Mutating a minibinder against a Bacteroidota type 1 periplasmic binding fold superfamily protein

Target sequence: MNKKLNRLLVIGLVAASVITACKKDKDLVPVPQPVENEPEVITTMKLMFVDSSNASNVYYATFRDPDGDGGTSFDIFDTIILQPNKTWYTSILLLNETVSPIDTVSNDVLEEANDHKFCFTPAGVSATVQITDLDGNGLPVGLQSKWRTSGTGSGTMQVELRHQPGTKDGTCTSGETDISVVFPTKIQ

Starting binder, a 67-residue minibinder: DENELKLEEDQVILLVRFLGQVMANPKATREEVKEGIEEAIKDYDPKTREKLYRIFYDLASKILESR

Folding the sequences together gives this model.
Amino acid sequence: MNKKLNRLLVIGLVAASVITACKKDKDLVPVPQPVENEPEVITTMKLMFVDSSNASNVYYATFRDPDGDGGTSFDIFDTIILQPNKTWYTSILLLNETVSPIDTVSNDVLEEANDHKFCFTPAGVSATVQITDLDGNGLPVGLQSKWRTSGTGSGTMQVELRHQPGTKDGTCTSGETDISVVFPTKIQ
Amino acid sequence: DENELKLEEDQVILLVRFLGQVMANPKATREEVKEGIEEAIKDYDPKTREKLYRIFYDLASKILESR
């Protein structure tokens, strides 16, 4: 991967915790608790759509919640607006704007691709999504995708990032949600 | 010319990846963007590189202006 415009950020949070078990002889040293991956703090999800037949035809949709609490106090929540009967190449940018410098979480997702998957769920709109980027095991990630829009209509597209350490199998059935945004979506 | 704006699939994928990198770097300078485009498209023939540079730079400039 070429990072000419961005520095590669290695974000690995390891929390070593002491297990609560006690010894019989009043030994107060707790046993270590399991180390687990910490959830990503994601304030911003920005989608970019480029028309496969006209590269100057570009659309964006942004969700931004400066507090990072999953959309209860957001300040930007765009509708995805796409034209019908087109193929779109799409990228996802994720940011954590609660820190300085701003953390580009999508770079961390790329570094930890074997543990992450995006999941896309359309409802009420004629759009399909094919993930085009693969992790080190050949399983889909979703920072890059190909969307096909057909008929006009209004509905939603849920875009979810799942963290699936040790359980990723190409499906959206395991792991925990890092962020989920249900974008209002219009094909018009 | 609508054919001038049509890109092959590999070129669109490259464009989307590059523009995503520009969006991900809020401190990117215009010179860094120009150099990034040249690097991203360096393996295409000269005629294709001229076309891609114009398209990539036009779209990247809009991102820089929206900051």

All structures and binding outcomes here were computed, and none has been checked by experiment.

Predicted binding to the target after the binder mutation Leu7→Asn was greatly reduced relative to the starting design, which remained the running best. Leu7, in the binder's N-terminal loop, had rested against target Ala55, and the variant could not be placed confidently on the target. A polar amide is probably a poor partner for alanine's methyl group.

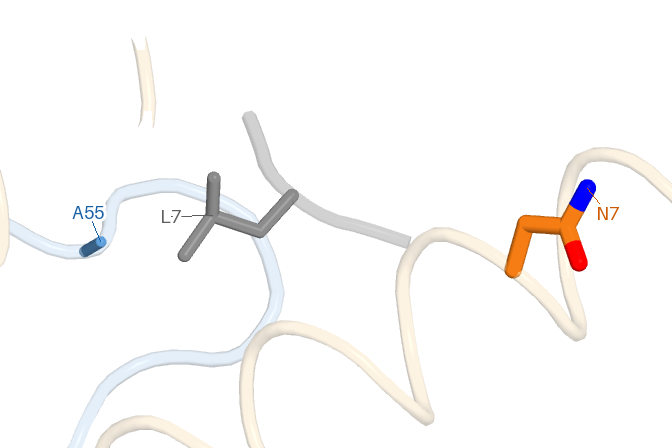
Leu7→Asn overlaid on the earlier pose near target Ala55, with the old side chain gray, the new one orange and target residues blue. Dashes in these pictures mark polar contacts in a single prediction; the description keeps to bonds found in a majority of the models.

Ala24→Phe was predicted to be strongly unfavorable for binding and was dropped. Ala24, in the binder's first helix, had hydrogen-bonded through its backbone to target Thr104. With phenylalanine, no reliable binding mode emerged. Such a close backbone approach may leave no room for a ring.

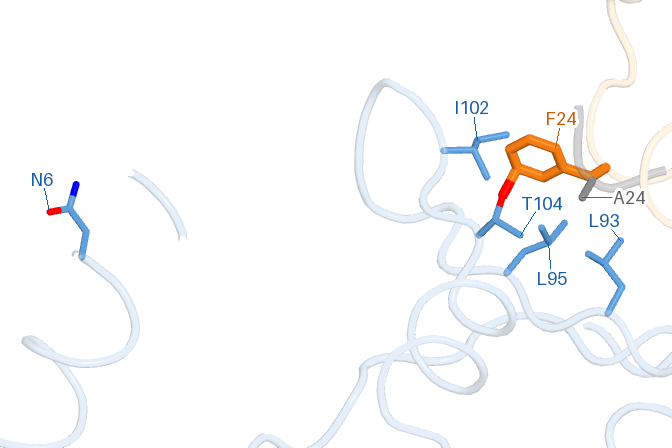
Ala24→Phe with target Asn6, Leu93, Leu95, Ile102 and Thr104.

For Leu15→Val + Glu35→Trp, the prediction was a large loss in binding relative to the running best. Leu15 in the first helix had only grazed target Val50 and Ala55, and Glu35 in the second had no consistent target contact. Those contacts hardly explain why the variant's placement became uncertain, though valine's weaker preference for helices could have contributed.

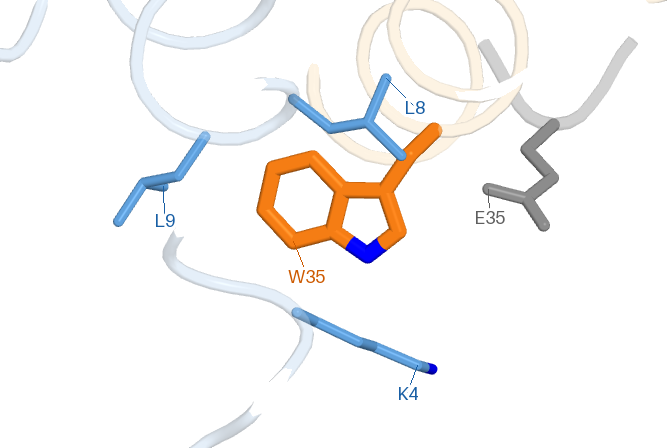
Glu35→Trp with target Lys4, Leu8 and Leu9.

Predicted binding after Val12→Phe was greatly improved, and this design became the running best. Val12, in the first helix, had sat against target Val50, Ser52 and Tyr89. Phenylalanine kept those partners and also reached target Ala55, while the binder shifted and its Ile13 met target Thr132. The larger ring likely filled a partly hydrophobic space between the target's strands and adjoining loop that valine had left open.

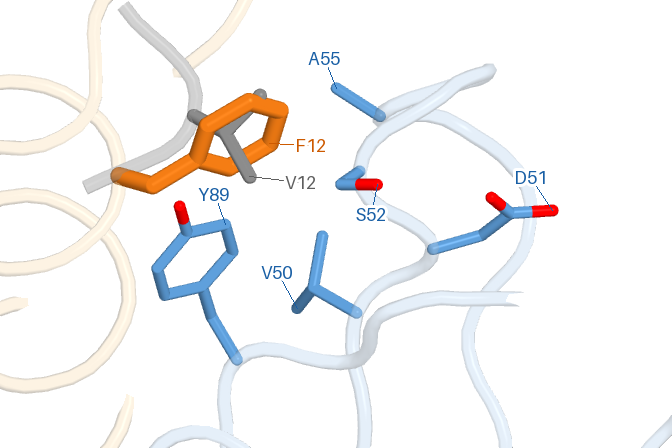
Val12→Phe with target Val50, Asp51, Ser52, Ala55 and Tyr89.

Leu7→Tyr + Met23→Val + Glu39→Val was computed to be strongly unfavorable for binding, and was discarded with no dependable pose. Met23, in the first helix, had lain across target Met48, Tyr60 and Leu93, a hydrophobic patch that a short valine might struggle to reach. Leu7 by then only brushed target Ala55, and Glu39 had no regular partner on the target. Met23→Val is a plausible cause, but it was not tested alone.

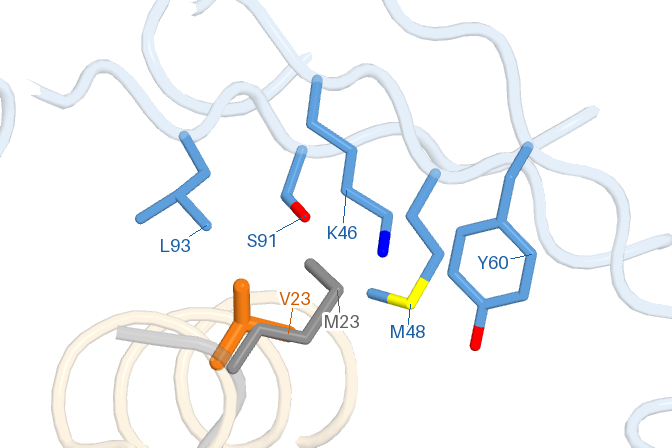
Met23→Val overlaid on the earlier pose, with target Lys46, Met48, Tyr60, Ser91 and Leu93.

The Asp58→Phe variant came out at parity with the running best in predicted binding and was not kept. Asp58, in the third helix, had made no lasting target contact. Phenylalanine leaned on target Ser56 in a shifted pose, but a small polar loop residue presumably offers a ring little to bury.

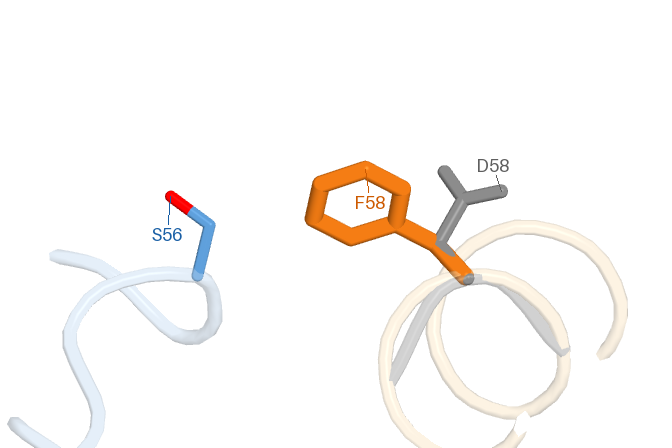
Asp58→Phe with target Ser56.

Modelled binding after Arg30→Lys was essentially unchanged, so the running best stood. The pose moved, but neither side chain at this second-helix position engaged the target consistently, and the swap preserved the positive charge.

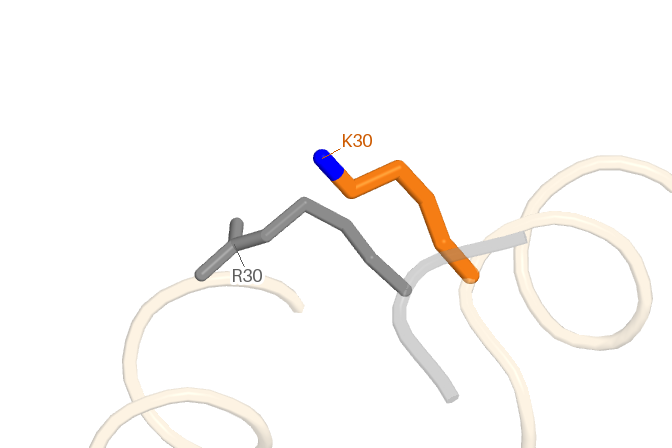
Arg30→Lys, with no target residue close enough to be drawn.

Ile55→Val was predicted to be neutral for binding and was not carried forward. Both side chains at this third-helix position only skimmed target Ala55, despite a shift in pose, so the extra carbon of isoleucine apparently contributed little.

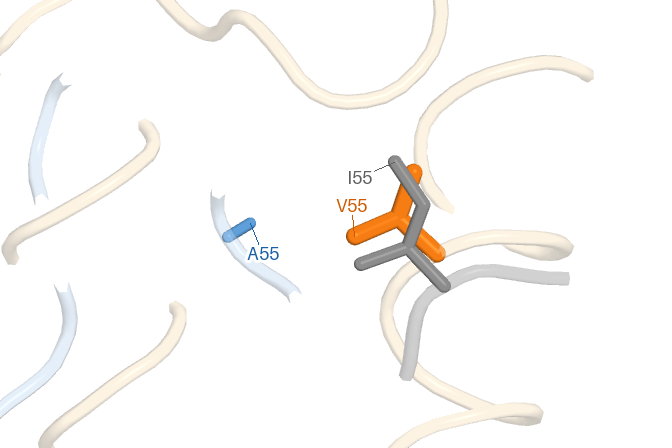
Binder Ile55→Val with target Ala55.

With Val16→Gln + Gln21→Trp + Glu35→Asn, the computed result was a large loss in binding relative to the running best. Val16, in the first helix, had nestled against target Met48, Val50, Tyr89, Thr90 and Gln144, with a backbone hydrogen bond involving target Ser91. In the shifted pose, glutamine hydrogen-bonded to the backbone of target Thr90 and Ser145 but no longer touched Met48 or Val50. Trp21 lost the contact Gln21 had made with target Leu9, and position 35 stayed uninvolved. The new hydrogen bonds may not have repaid the lost hydrophobic packing, although the mutations cannot be separated.

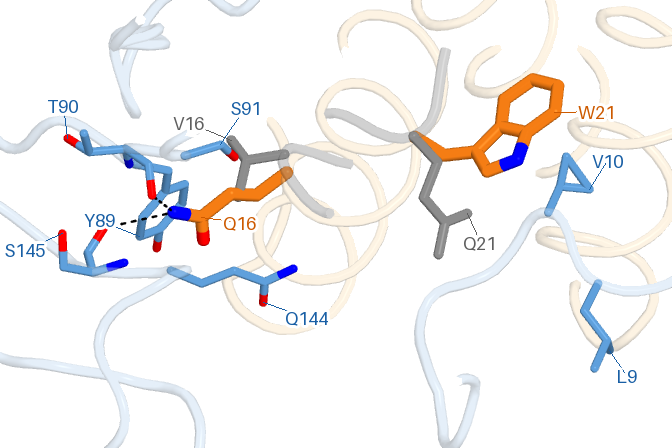
Val16→Gln and Gln21→Trp with target Leu9, Val10, Tyr89, Thr90, Ser91, Gln144 and Ser145.

Predicted binding after Leu5→Phe + Glu9→Asp + Arg30→Lys was improved, and all three were carried into a new running best. Leu5, in the N-terminal loop, had touched target Asn54. As the pose adjusted, Phe5 kept that contact, reached target Ser56 and formed a backbone-to-backbone hydrogen bond with target Ala55, a bond also present in the starting design. Asp9, in the first helix, preserved glutamate's packing and hydrogen bond with target Tyr89 and its salt bridge to target Lys146. Lys30 still had no stable target contact and had been neutral alone, so the gain probably came from position 5, position 9 or both.

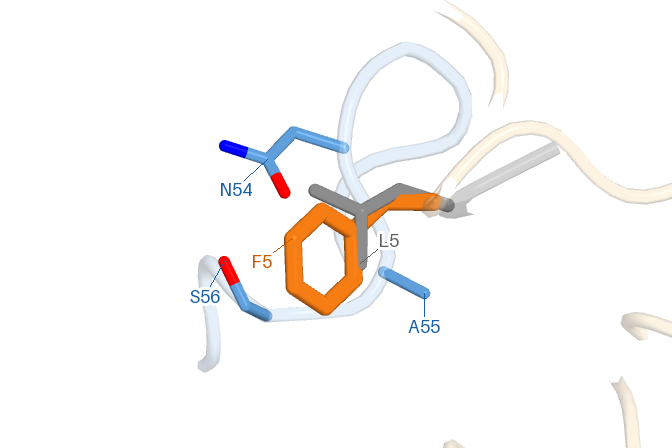
Leu5→Phe with target Asn54, Ala55 and Ser56.

Val16→Arg was strongly unfavorable for predicted binding and was rejected. Valine had been seated against target Met48, Tyr89, Thr90 and Ser91, whereas the arginine variant found no convincing position on the target. Together with the glutamine design, this suggests that the site suits a compact nonpolar side chain better than a long polar or charged one.

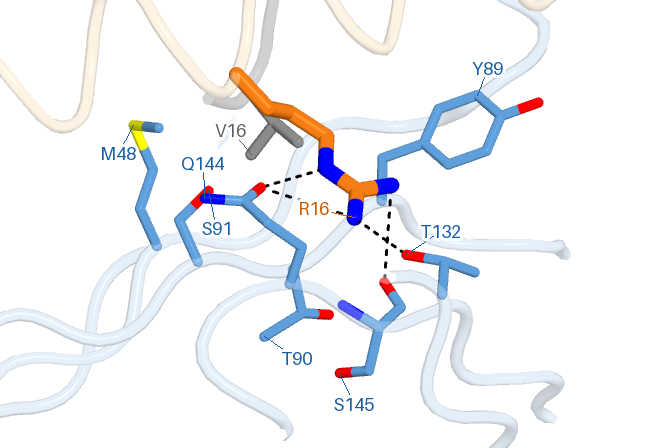
Val16→Arg with target Met48, Tyr89, Thr90, Ser91, Thr132, Gln144 and Ser145.

For Lys6→Leu + Tyr57→Phe, the prediction was a gain in binding over the running best, which this design replaced. Lys6 had not held any target contact, but Leu6 settled against target Ser53 as the pose shifted, extending the contact between the binder's N-terminal loop and the target's loop. Position 57, in the third helix, had no persistent target contact before or after. Leu6 offers the more visible explanation, but an indirect effect of Phe57 cannot be excluded.

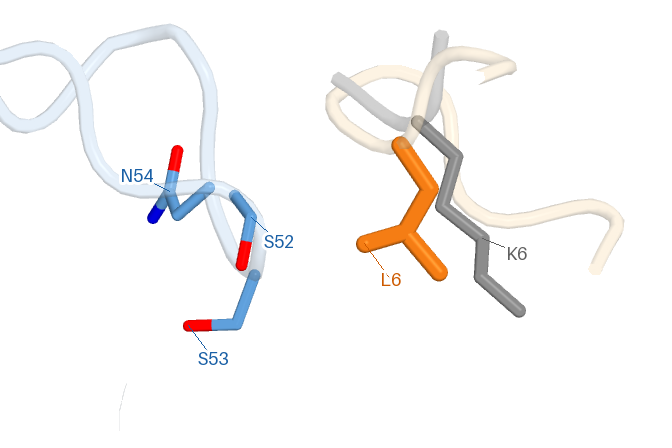
Lys6→Leu with target Ser52, Ser53 and Asn54.

Computed binding after Leu15→Ile + Lys42→Arg + Ile63→Thr was sharply reduced, and the running best was retained. Ile15 lost leucine's light touch on target Val50 and Ala55, while loop position 42 remained uninvolved. In the third helix, Thr63 packed against and hydrogen-bonded to target Tyr60, which isoleucine had hardly reached. The binder also moved, bringing its Val16 onto target Val50 and its Met23 onto target Lys46. However, binder Ile13 left target Thr132, Val16 left target Gln144, and Ala24 lost its bond to target Thr104. That reseating of the first helix may have outweighed the new contacts.

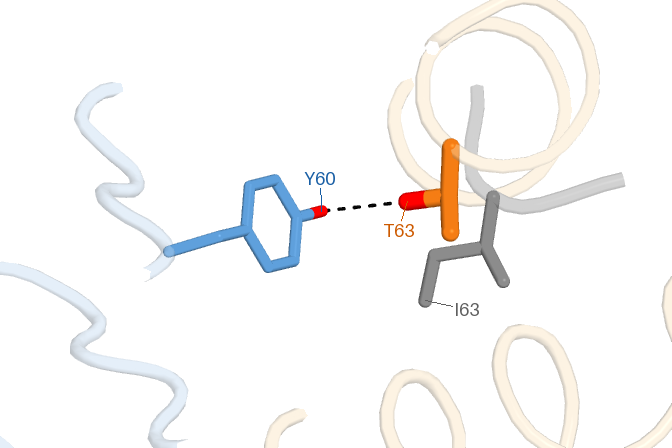
Ile63→Thr with target Tyr60.

Ile13→Val + Leu15→Val + Leu19→Gln was predicted to be strongly unfavorable for binding and was set aside, its pose unresolved. In the first helix, Ile13 had contacted target Tyr89 and Thr132, Leu19 had covered target Met48, and Leu15 had grazed target Val50 and Ala55. Shortening two side chains and making the third polar probably weakened the helix's hydrophobic face.

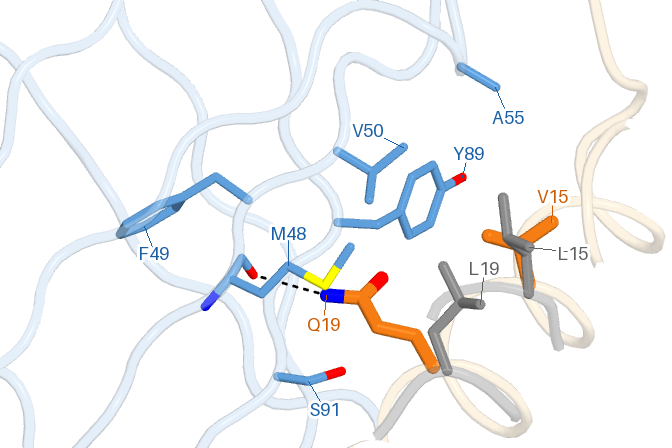
Leu19→Gln and Leu15→Val with target Met48, Phe49, Val50, Ala55, Tyr89 and Ser91.

The Ala28→Arg + Glu32→Leu + Leu59→Phe variant showed a large predicted loss in binding relative to the running best and could not be positioned reliably. Loop residue Ala28 had no sustained target contact, and Glu32 in the second helix scarcely met target Leu8. Leu59 in the third helix had fitted against target Val58, where a rigid ring may have been too bulky, though the other mutations could share the blame.

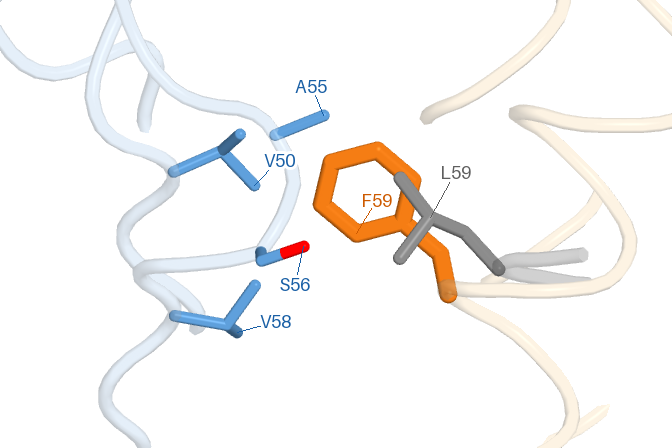
Leu59→Phe with target Val50, Ala55, Ser56 and Val58.

The best design overall carried Leu5→Phe + Lys6→Leu + Glu9→Asp + Val12→Phe + Arg30→Lys + Tyr57→Phe. It had a confidently modelled interface and far better predicted binding than the start.

Final sequence: DENEFLLEDDQFILLVRFLGQVMANPKATKEEVKEGIEEAIKDYDPKTREKLYRIFFDLASKILESR

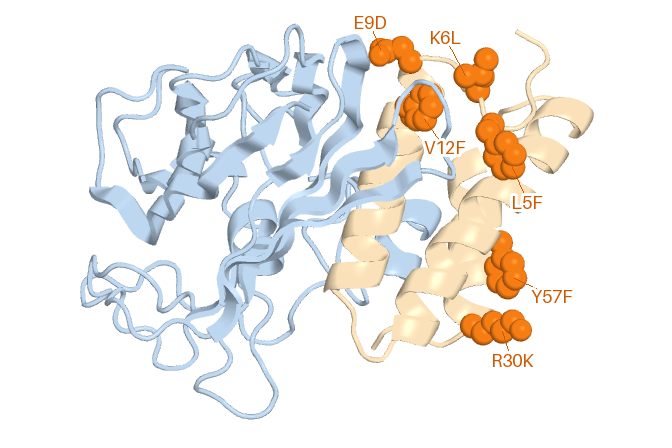
The whole final complex, with the target pale blue, the binder pale orange and side chains that differ from the start as orange spheres.

For this target, the predictions favor a largely hydrophobic first helix laid across the target's strands. The best-supported choices are an aromatic ring at binder position 12, against target Val50, Ala55 and Tyr89, and a compact nonpolar residue at 16, against target Tyr89, Thr90 and Ser91. Around them, binder Ile13 meets target Tyr89 and Thr132, Arg17 rests on target Gln144, Leu19 and Met23 cover target Met48, and Leu59 meets target Val58. An acidic side chain at 9 pairs with target Tyr89 and Lys146, and a small residue at 24 appears to suit the backbone bond to target Thr104. Hydrophobic residues at 5 and 6 fit along the target's Ser53–Ser56 loop, though both arrived alongside other mutations.

The predictions argue against asparagine at binder position 7, long polar or charged residues at 16 and a bulky ring at 24. With less certainty, since these came only in combinations, they also disfavor valine or isoleucine at 15, trimming 13 or 23, making 19 polar and enlarging 59. New peripheral contacts or hydrogen bonds did not by themselves ensure better predicted binding, so preserving the fit of the first helix looks like the priority.